The surface that this antibody Fv covered, on an ATPase from Cyanophyceae (possibly a single domain of it), was part helix and part loop. Helices offered hydrophobic side chains bordered by charged ones, and beside them lay short loops and the C-terminal tail.

Target sequence: MDVNEVLQFVDRLVFEQTGKHLDDVQKAIVEGTWQRQTYDNIAHECHVNKNYASDVGAELWQLLSQALGEDIKKTNFRSTLERVYIESSCLSRLSKLF

Starting Fv: VH: QVQLVQSGAEVKKPGASVKVSCKASGYFILTSPFHWVRQAPGQGLEYMGWIRPLNGKTNYAQKFQGRVTMTRDTSISTVYMEVRRLRSDDTAVYYCATLGNFLKVWGQGTLVTVSS VL: DIVMTQSPSSLSASVGDRVTITCRASQNINDMLHWYQHEPGKAPKLLIYAADQLEGGVTSRFSGSGSGTDFTLTISTLQPEDFATYYCLQSYSSIPTFGGGTKVDIK

Computed backbone of the complex, before any changes:
Amino acid sequence: MDVNEVLQFVDRLVFEQTGKHLDDVQKAIVEGTWQRQTYDNIAHECHVNKNYASDVGAELWQLLSQALGEDIKKTNFRSTLERVYIESSCLSRLSKLF
Amino acid sequence: QVQLVQSGAEVKKPGASVKVSCKASGYFILTSPFHWVRQAPGQGLEYMGWIRPLNGKTNYAQKFQGRVTMTRDTSISTVYMEVRRLRSDDTAVYYCATLGNFLKVWGQGTLVTVSS
Amino acid sequence: DIVMTQSPSSLSASVGDRVTITCRASQNINDMLHWYQHEPGKAPKLLIYAADQLEGGVTSRFSGSGSGTDFTLTISTLQPEDFATYYCLQSYSSIPTFGGGTKVDIK
Repeated sequence: MDVNEVLQFVDRLVFEQTGKHLDDVQKAIVEGTWQRQTYDNIAHECHVNKNYASDVGAELWQLLSQALGEDIKKTNFRSTLERVYIESSCLSRLSKLF
Repeated sequence: QVQLVQSGAEVKKPGASVKVSCKASGYFILTSPFHWVRQAPGQGLEYMGWIRPLNGKTNYAQKFQGRVTMTRDTSISTVYMEVRRLRSDDTAVYYCATLGNFLKVWGQGTLVTVSS
Repeated sequence: DIVMTQSPSSLSASVGDRVTITCRASQNINDMLHWYQHEPGKAPKLLIYAADQLEGGVTSRFSGSGSGTDFTLTISTLQPEDFATYYCLQSYSSIPTFGGGTKVDIK
């Protein structure tokens, strides 16, 4: 899956949990984490403090963990989403056939 | 557009079990939880619990712990809710709902009548 | 469990009236409060999500406000089709809970 698909998938999960879409800092964290960037790099790119970016990231991982029923953190975000996305796409196609 | 179609009305005796199905069609979202809600005659809406179809994880309201089981069959886009050891006060319309934690899409409801 | 206290439990009003219904949560639920309309014989219908967001396709006569513990649903100009029971739902905790409902009777 490419980064745009990741953003759409994460945005859907967050919206289903909170009724709100990703903001710009959250999008930057999703993109940067997918590309294996550090919070230092992400914070620099979106002109925020590193600690703020880290706090927003922690809240985001907690929301995603609740949405998927799995423990998600920065270090396992990409591998977990790749697995879940494939599973969801597969089951979605079977559902549509019925 | 997601649509939820539930199984038909059931009449049961006290002590029996009932299993209500909820089939999703249209744009299916496996990561969204499916919620179960009931309304007894003359009463308000009562939240029962949820299931995530993707991984089968469940959470039940305390009142229903030990008597309710929620399952899924993703091959037919269906979730189930079973109530065991039925009592007369389990007579209600049972609803499934989904699309997020704000229950945007609802099934038509299933009347379960428990009478001696 | 988070207790949702909804008031009034019932009311009677005329077509054209402004109606307000309140929900109070037993603890802070941020803005994770949703409003439903329920007519006999039909499934509940989502009106407002996340305290103040109007669901698509819902008439703008409905509005929501509040955060924390105190929330309000307002019907600006009551219409005959607004005869129903209204419920709030909190989704802040792992197990959501409904308010007791408010039955709105049209005079």

All structures and outcomes here were predicted computationally, and none was tested by experiment. Antibody residues carry the label VH or VL and are numbered sequentially along each chain; unlabelled residues belong to the target. Each mutant was made from the best design so far, the baseline, and compared with it.

The first mutant, VH N101G in CDR-H3, was predicted to impair binding. The asparagine had made a backbone-to-backbone hydrogen bond with E16. Glycine has the same backbone groups, but its flexibility may have loosened the loop, and the mutant could not be placed reliably on the target.

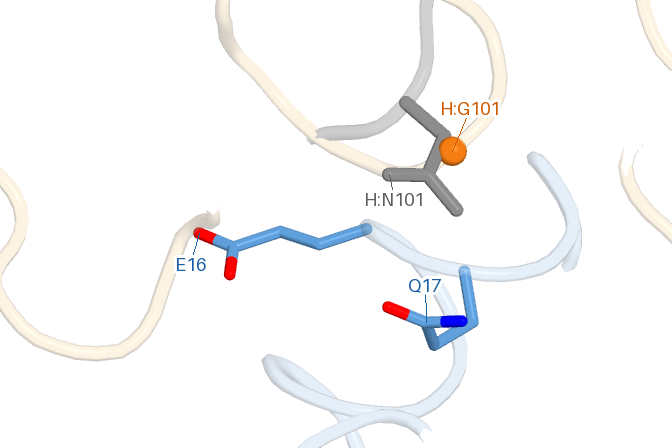
VH N101G near E16 and Q17, with the old side chain gray, the new one orange and target residues blue. Dashes in these pictures mark polar contacts in a single prediction; the description keeps to bonds found in a majority of the models.

VH F28T/I29E with VL D31Y, in the first CDR of each chain, left the score about level. VH E29 gained a salt bridge to R12, while VL Y31 gave up one to K20 and rested against T18 and K20 instead. The backbone hydrogen bond from VH F28 to S92 also disappeared, so gains and losses may have cancelled. The baseline stayed.

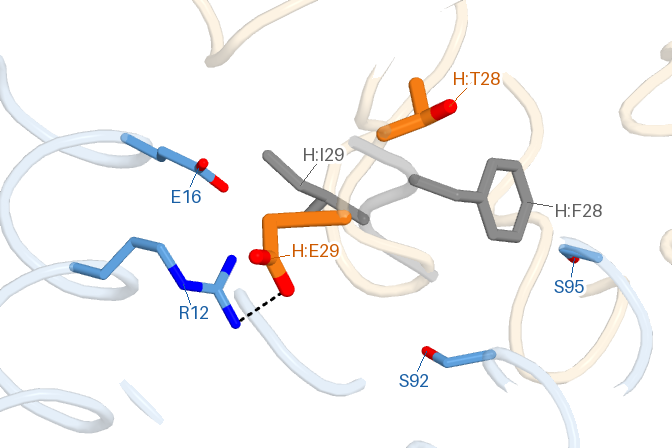
VH F28T/I29E with target residues R12, E16, S92 and S95.

VH F28L/I29G/S32P/F102I was far inferior by the score. No dependable complex emerged. In the baseline, VH S32 hydrogen-bonded to E16 and VH F102 of CDR-H3 lay against F15 and G19. Proline lacks the hydroxyl, isoleucine lacks the ring, and glycine and proline could reshape CDR-H1, but no single mutation can be blamed.

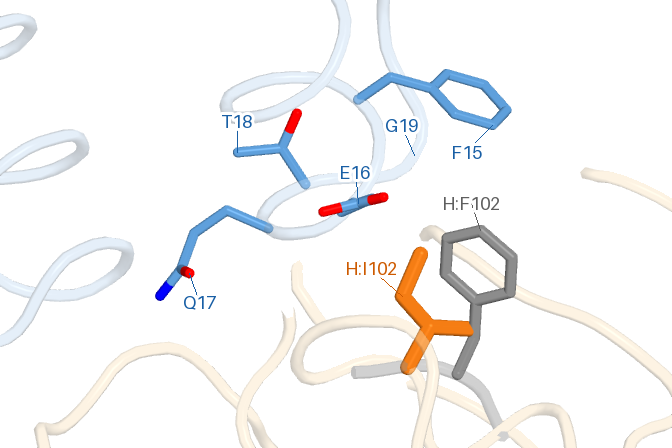
VH F102I beside the target stretch from F15 to G19.

In CDR-H2, VH L54R made no real difference to predicted binding and was not kept. Arginine retained leucine's contact with V84, adding salt bridges to E70 and E87 and a hydrogen bond to the L68 backbone. It also approached the positive R83, and that repulsion, with small packing losses nearby, perhaps offset the new bonds.

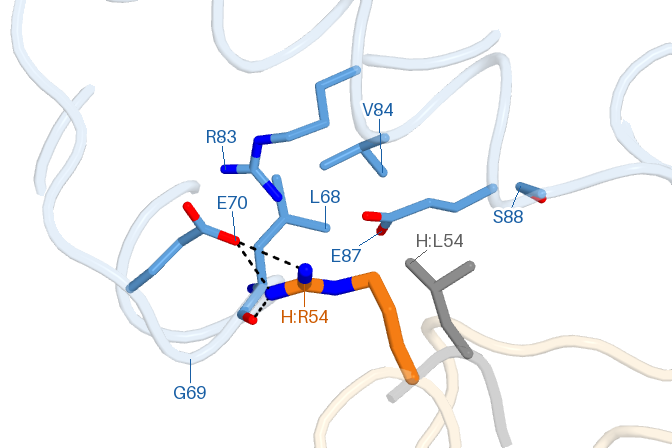
VH L54R among target residues L68, E70, R83, V84 and E87.

VH L30Y/L99G with VL Q53R/P96S was expected to enhance affinity and became the baseline. In CDR-H1, VH Y30 exchanged leucine's contacts with S88 and L91 for L91, S92 and S95, hydrogen-bonding to the last. VL R53 of CDR-L2 reached K20, VH G99 only grazed E16, and VL S96 made no lasting contact. The credit could not be divided among the four.

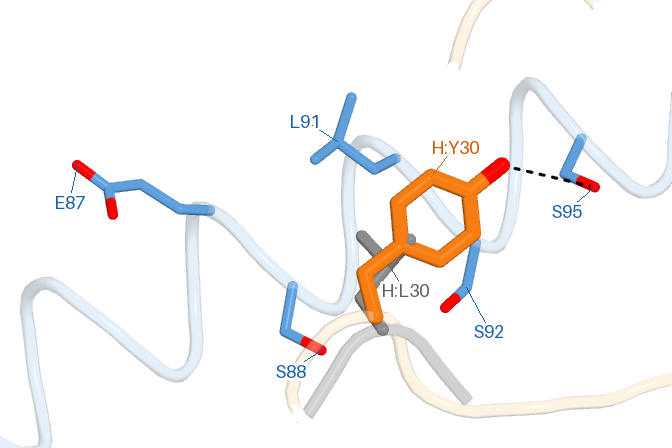
VH L30Y with target residues S88, L91, S92 and S95.

VH I29D, in CDR-H1, was expected to reduce affinity. Aspartate replaced packing against R12 with a salt bridge, but brought its negative charge close to E16, and VH S32 lost its hydrogen bond to that glutamate. The salt bridge probably did not repay the disturbance next door.

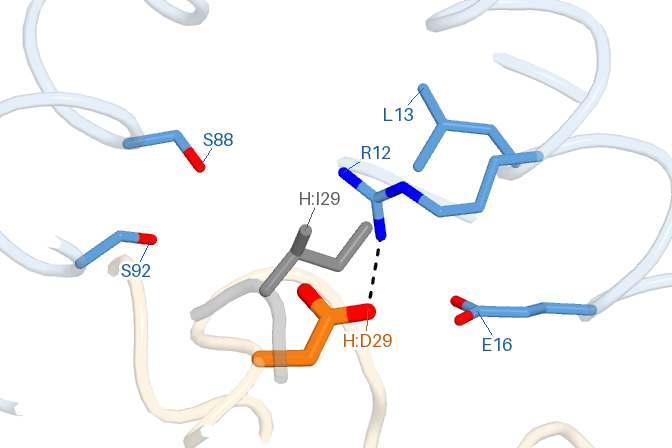
VH I29D near target residues R12, L13 and E16.

The small CDR-H3 mutation VH G100S was predicted to impair binding severely. Glycine had just brushed E16, and the mutant's position on the target was uncertain. This spot may lack room for a side chain, or need a backbone turn that glycine adopts most easily.

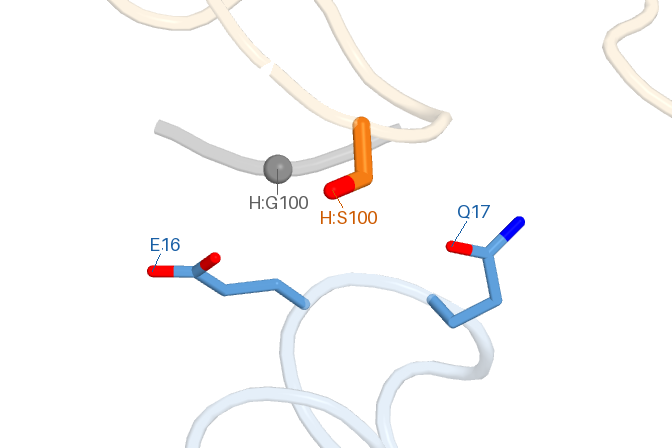
VH G100S beside target residues E16 and Q17.

VH R52L, in CDR-H2, proved superior by the score and was carried forward. Leucine surrendered arginine's hydrogen bonds to the Q66 and A67 backbone but stayed against L68, while VH T31 gained contacts with F9 and R12. A nonpolar side chain plausibly suited L68 better, since partly burying a charge is costly.

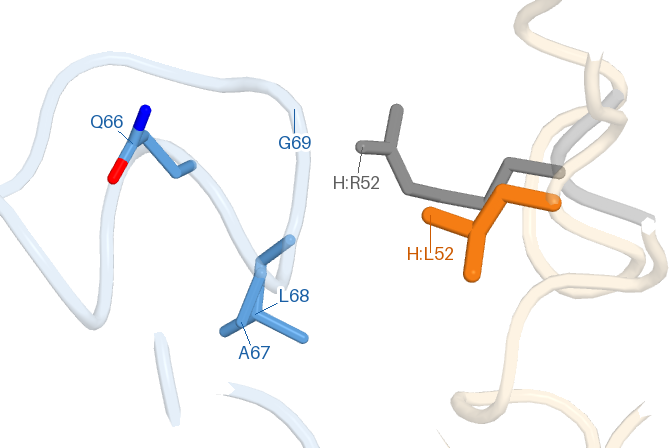
VH R52L with target residues Q66, A67, L68 and G69.

The reversion VH Y30L was predicted to improve binding, and it too was kept. Tyrosine had by now touched only L91, whereas leucine nestled among S88, L91, S95, K96 and L97. Backbone hydrogen bonds formed from VH L30 to K96 and from VH F28 to L94 and K96. The smaller residue apparently let the target's tail run alongside CDR-H1, which suggests that the earlier four-mutation gain owed more to tyrosine's companions.

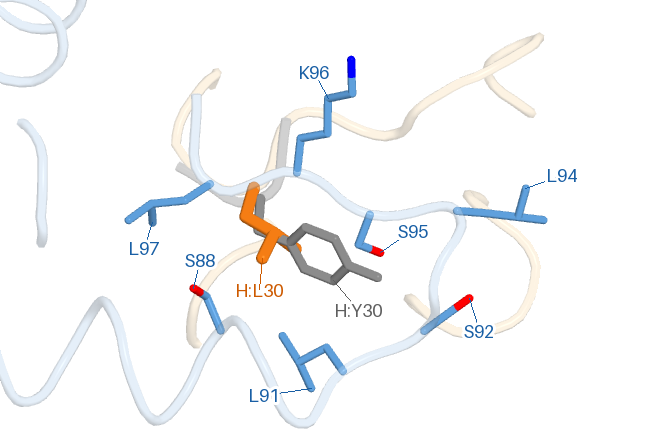
VH Y30L with target residues S88, L91 and L94 to L97.

With VH G26E/Y27W/F28W/L52K, expected affinity fell sharply. The complex was too uncertain to yield new contacts. VH Y27 and VH F28 had lain along L94 and K96, where two tryptophans might crowd the tail, and lysine returned a charge to the position facing L68. Any of the mutations could have contributed.

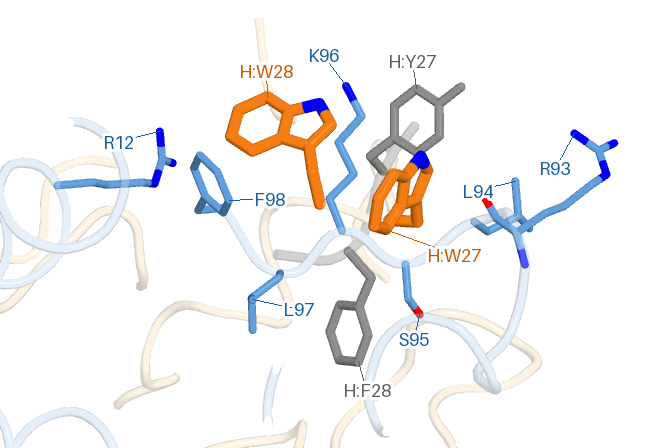
VH Y27W/F28W laid onto the baseline's pose, with target residues R12 and R93 to F98.

VH S32H, in CDR-H1, came out markedly inferior by the score. Histidine still hydrogen-bonded to E16, but VH N101 lost its packing against Q17, and VH F102 drew away from E16 and G19. The larger ring seems to have preserved the local bond while displacing CDR-H3.

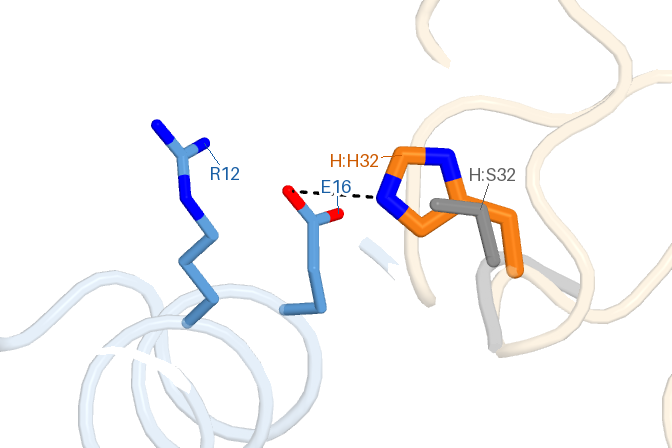
VH S32H with target residues R12 and E16.

Tried again on the newer baseline, VH L54R left predicted affinity essentially unchanged and was set aside. The salt bridges to E70 and E87 returned, as did the nearness to R83, while VH L30 lost packing against K96 and L97. In both backgrounds, extra charge pairs here brought no net benefit.

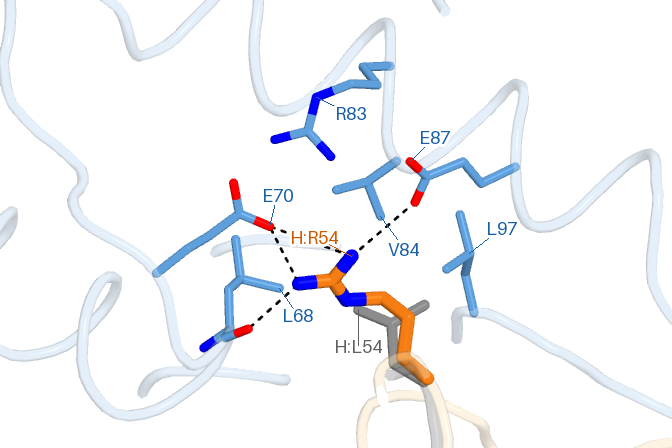
VH L54R with target residues E70, R83, V84, E87 and L97.

VH L30M/N55L with VL R53D/S91Y was predicted to impair binding greatly. No trustworthy arrangement was found. The mutations altered VH L30 against the tail, VL S91 at the fringe near Q17, and two hydrogen-bond partners of the target backbone, VH N55 at L68 and VL R53 at G19. Disturbing several anchors together was a likely cause.

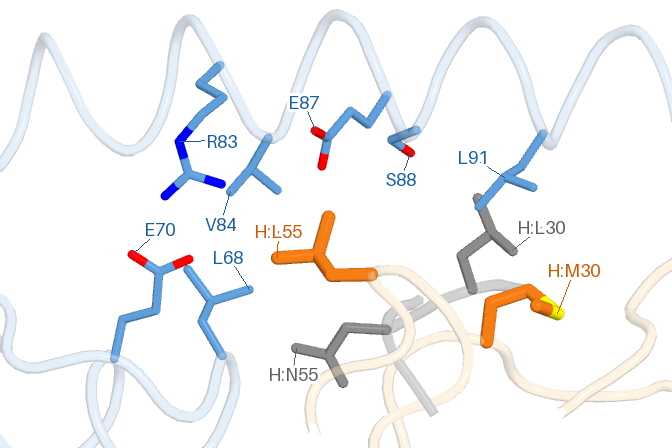
VH L30M/N55L with target residues L68, V84, S88 and L91.

VH F28L/T31V with VL I95T was inferior by the score. VH L28 lost the backbone pairing with L94 and K96. VH V31 still touched F9 and L13 but met L68 in place of L97, without threonine's hydrogen bond. VL T95 in CDR-L3 had no stable contact, so a looser hold on the tail was the likeliest explanation, whichever mutation caused it.

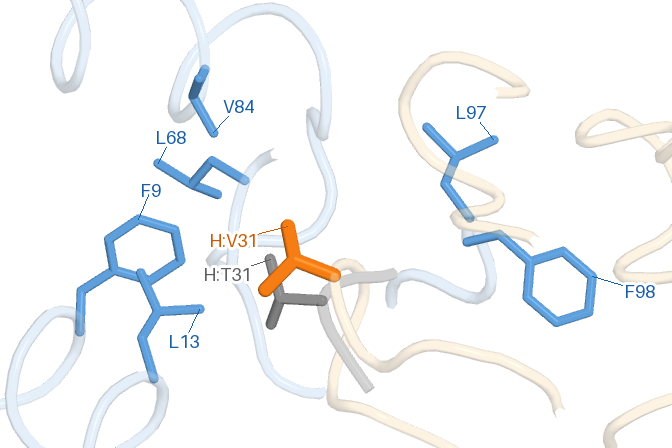
VH T31V among target residues F9, L13, L68 and L97.

VH T31I/P33K with VL M32L was expected to enhance affinity and took over as the baseline. In CDR-H1, VH I31 fitted between F9, R12 and L13 of the helix and L97 and F98 of the tail, pairing its backbone with L97. VH K33 hydrogen-bonded to the Q66 backbone, and VL L32 kept methionine's contact with T18. CDR-H3 also gained hydrogen bonds to E16 and Q17. This mutant alone could not show which mutation mattered.

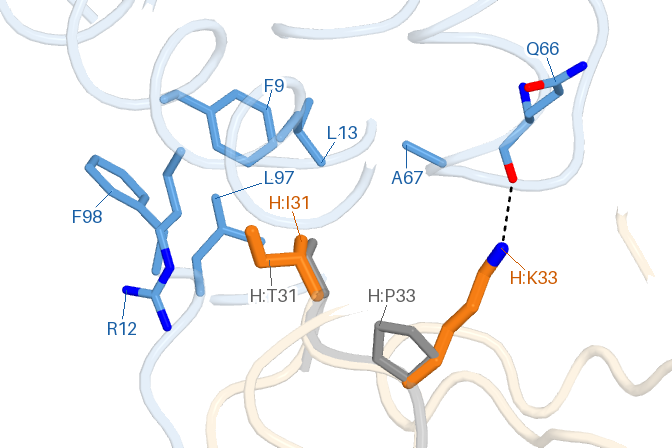
VH T31I/P33K with target residues F9, R12, L13, Q66, L97 and F98.

On this background, VH L30Y alone was expected to reduce affinity substantially. Tyrosine hydrogen-bonded to S95 and the L91 backbone, but CDR-H1 lost its backbone pairing with L94 and K96. This mirrored the earlier reversion and strengthened the inference that the ring obstructed the tail.

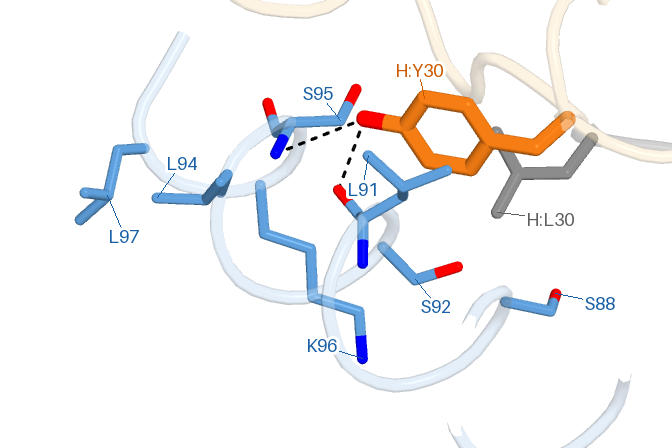
VH L30Y with target residues L91, S92 and L94 to L97.

Restoring threonine through VH I31T was predicted to impair binding. It kept F9, L13 and L97 but no longer packed against R12 or F98, and nearby hydrogen bonds to R12, E16 and Q17 were lost. This isolated a contribution from isoleucine, probably because its larger nonpolar surface better joined helix and tail.

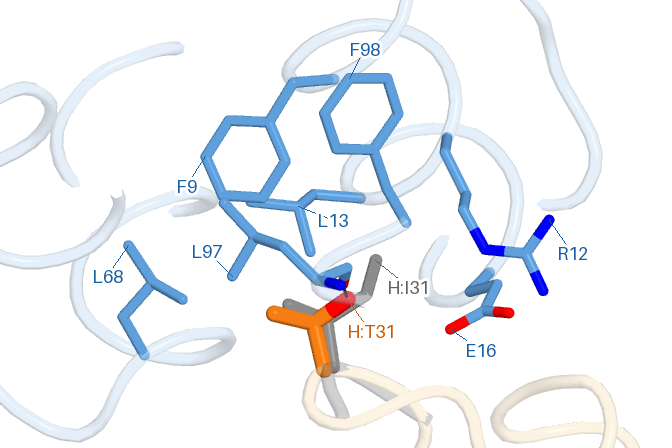
VH I31T with target residues F9, R12, L13, L97 and F98.

The best design therefore carried VH T31I/P33K/R52L/L99G and VL M32L/Q53R/P96S. It was far superior to the start by the score, and its interface was predicted with confidence.

Final Fv: VH: QVQLVQSGAEVKKPGASVKVSCKASGYFILISKFHWVRQAPGQGLEYMGWILPLNGKTNYAQKFQGRVTMTRDTSISTVYMEVRRLRSDDTAVYYCATGGNFLKVWGQGTLVTVSS VL: DIVMTQSPSSLSASVGDRVTITCRASQNINDLLHWYQHEPGKAPKLLIYAADRLEGGVTSRFSGSGSGTDFTLTISTLQPEDFATYYCLQSYSSISTFGGGTKVDIK

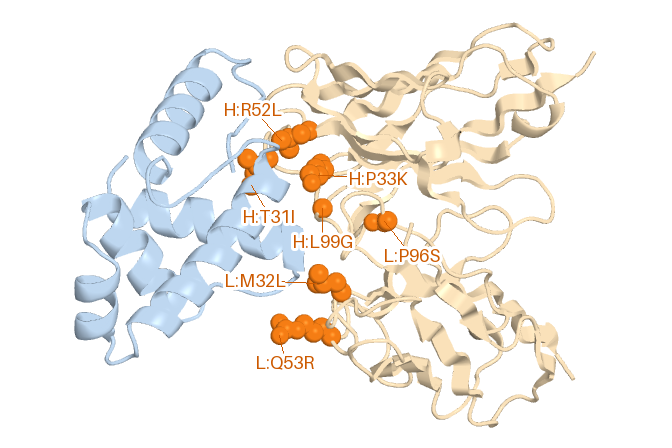
The final complex, with the target pale blue, the Fv pale orange and side chains that differ from the start as orange spheres.

Against this target, the predictions favored a CDR-H1 that paired its backbone with L94, K96 and L97 and supplied aliphatic side chains: VH L30 against L91 and the tail, and VH I31 between the tail and F9 and L13. They also preferred nonpolar VH L52 to arginine against L68. Around E16 they favored a small hydrogen-bonding VH S32, with VH G100 and VH N101 left intact. VH F28, VH K33, VH N55, VH F102 and VL R53 made supporting contacts, though none was tested alone.

The predictions disfavored an aromatic ring in place of VH L30 or VH S32, serine in place of VH G100, glycine in place of VH N101, and aspartate beside E16 in place of VH I29. No mutant that added salt bridges to R12, E70 or E87 came out ahead, so the designs to avoid were those that traded close nonpolar packing or backbone pairing for extra polar contacts.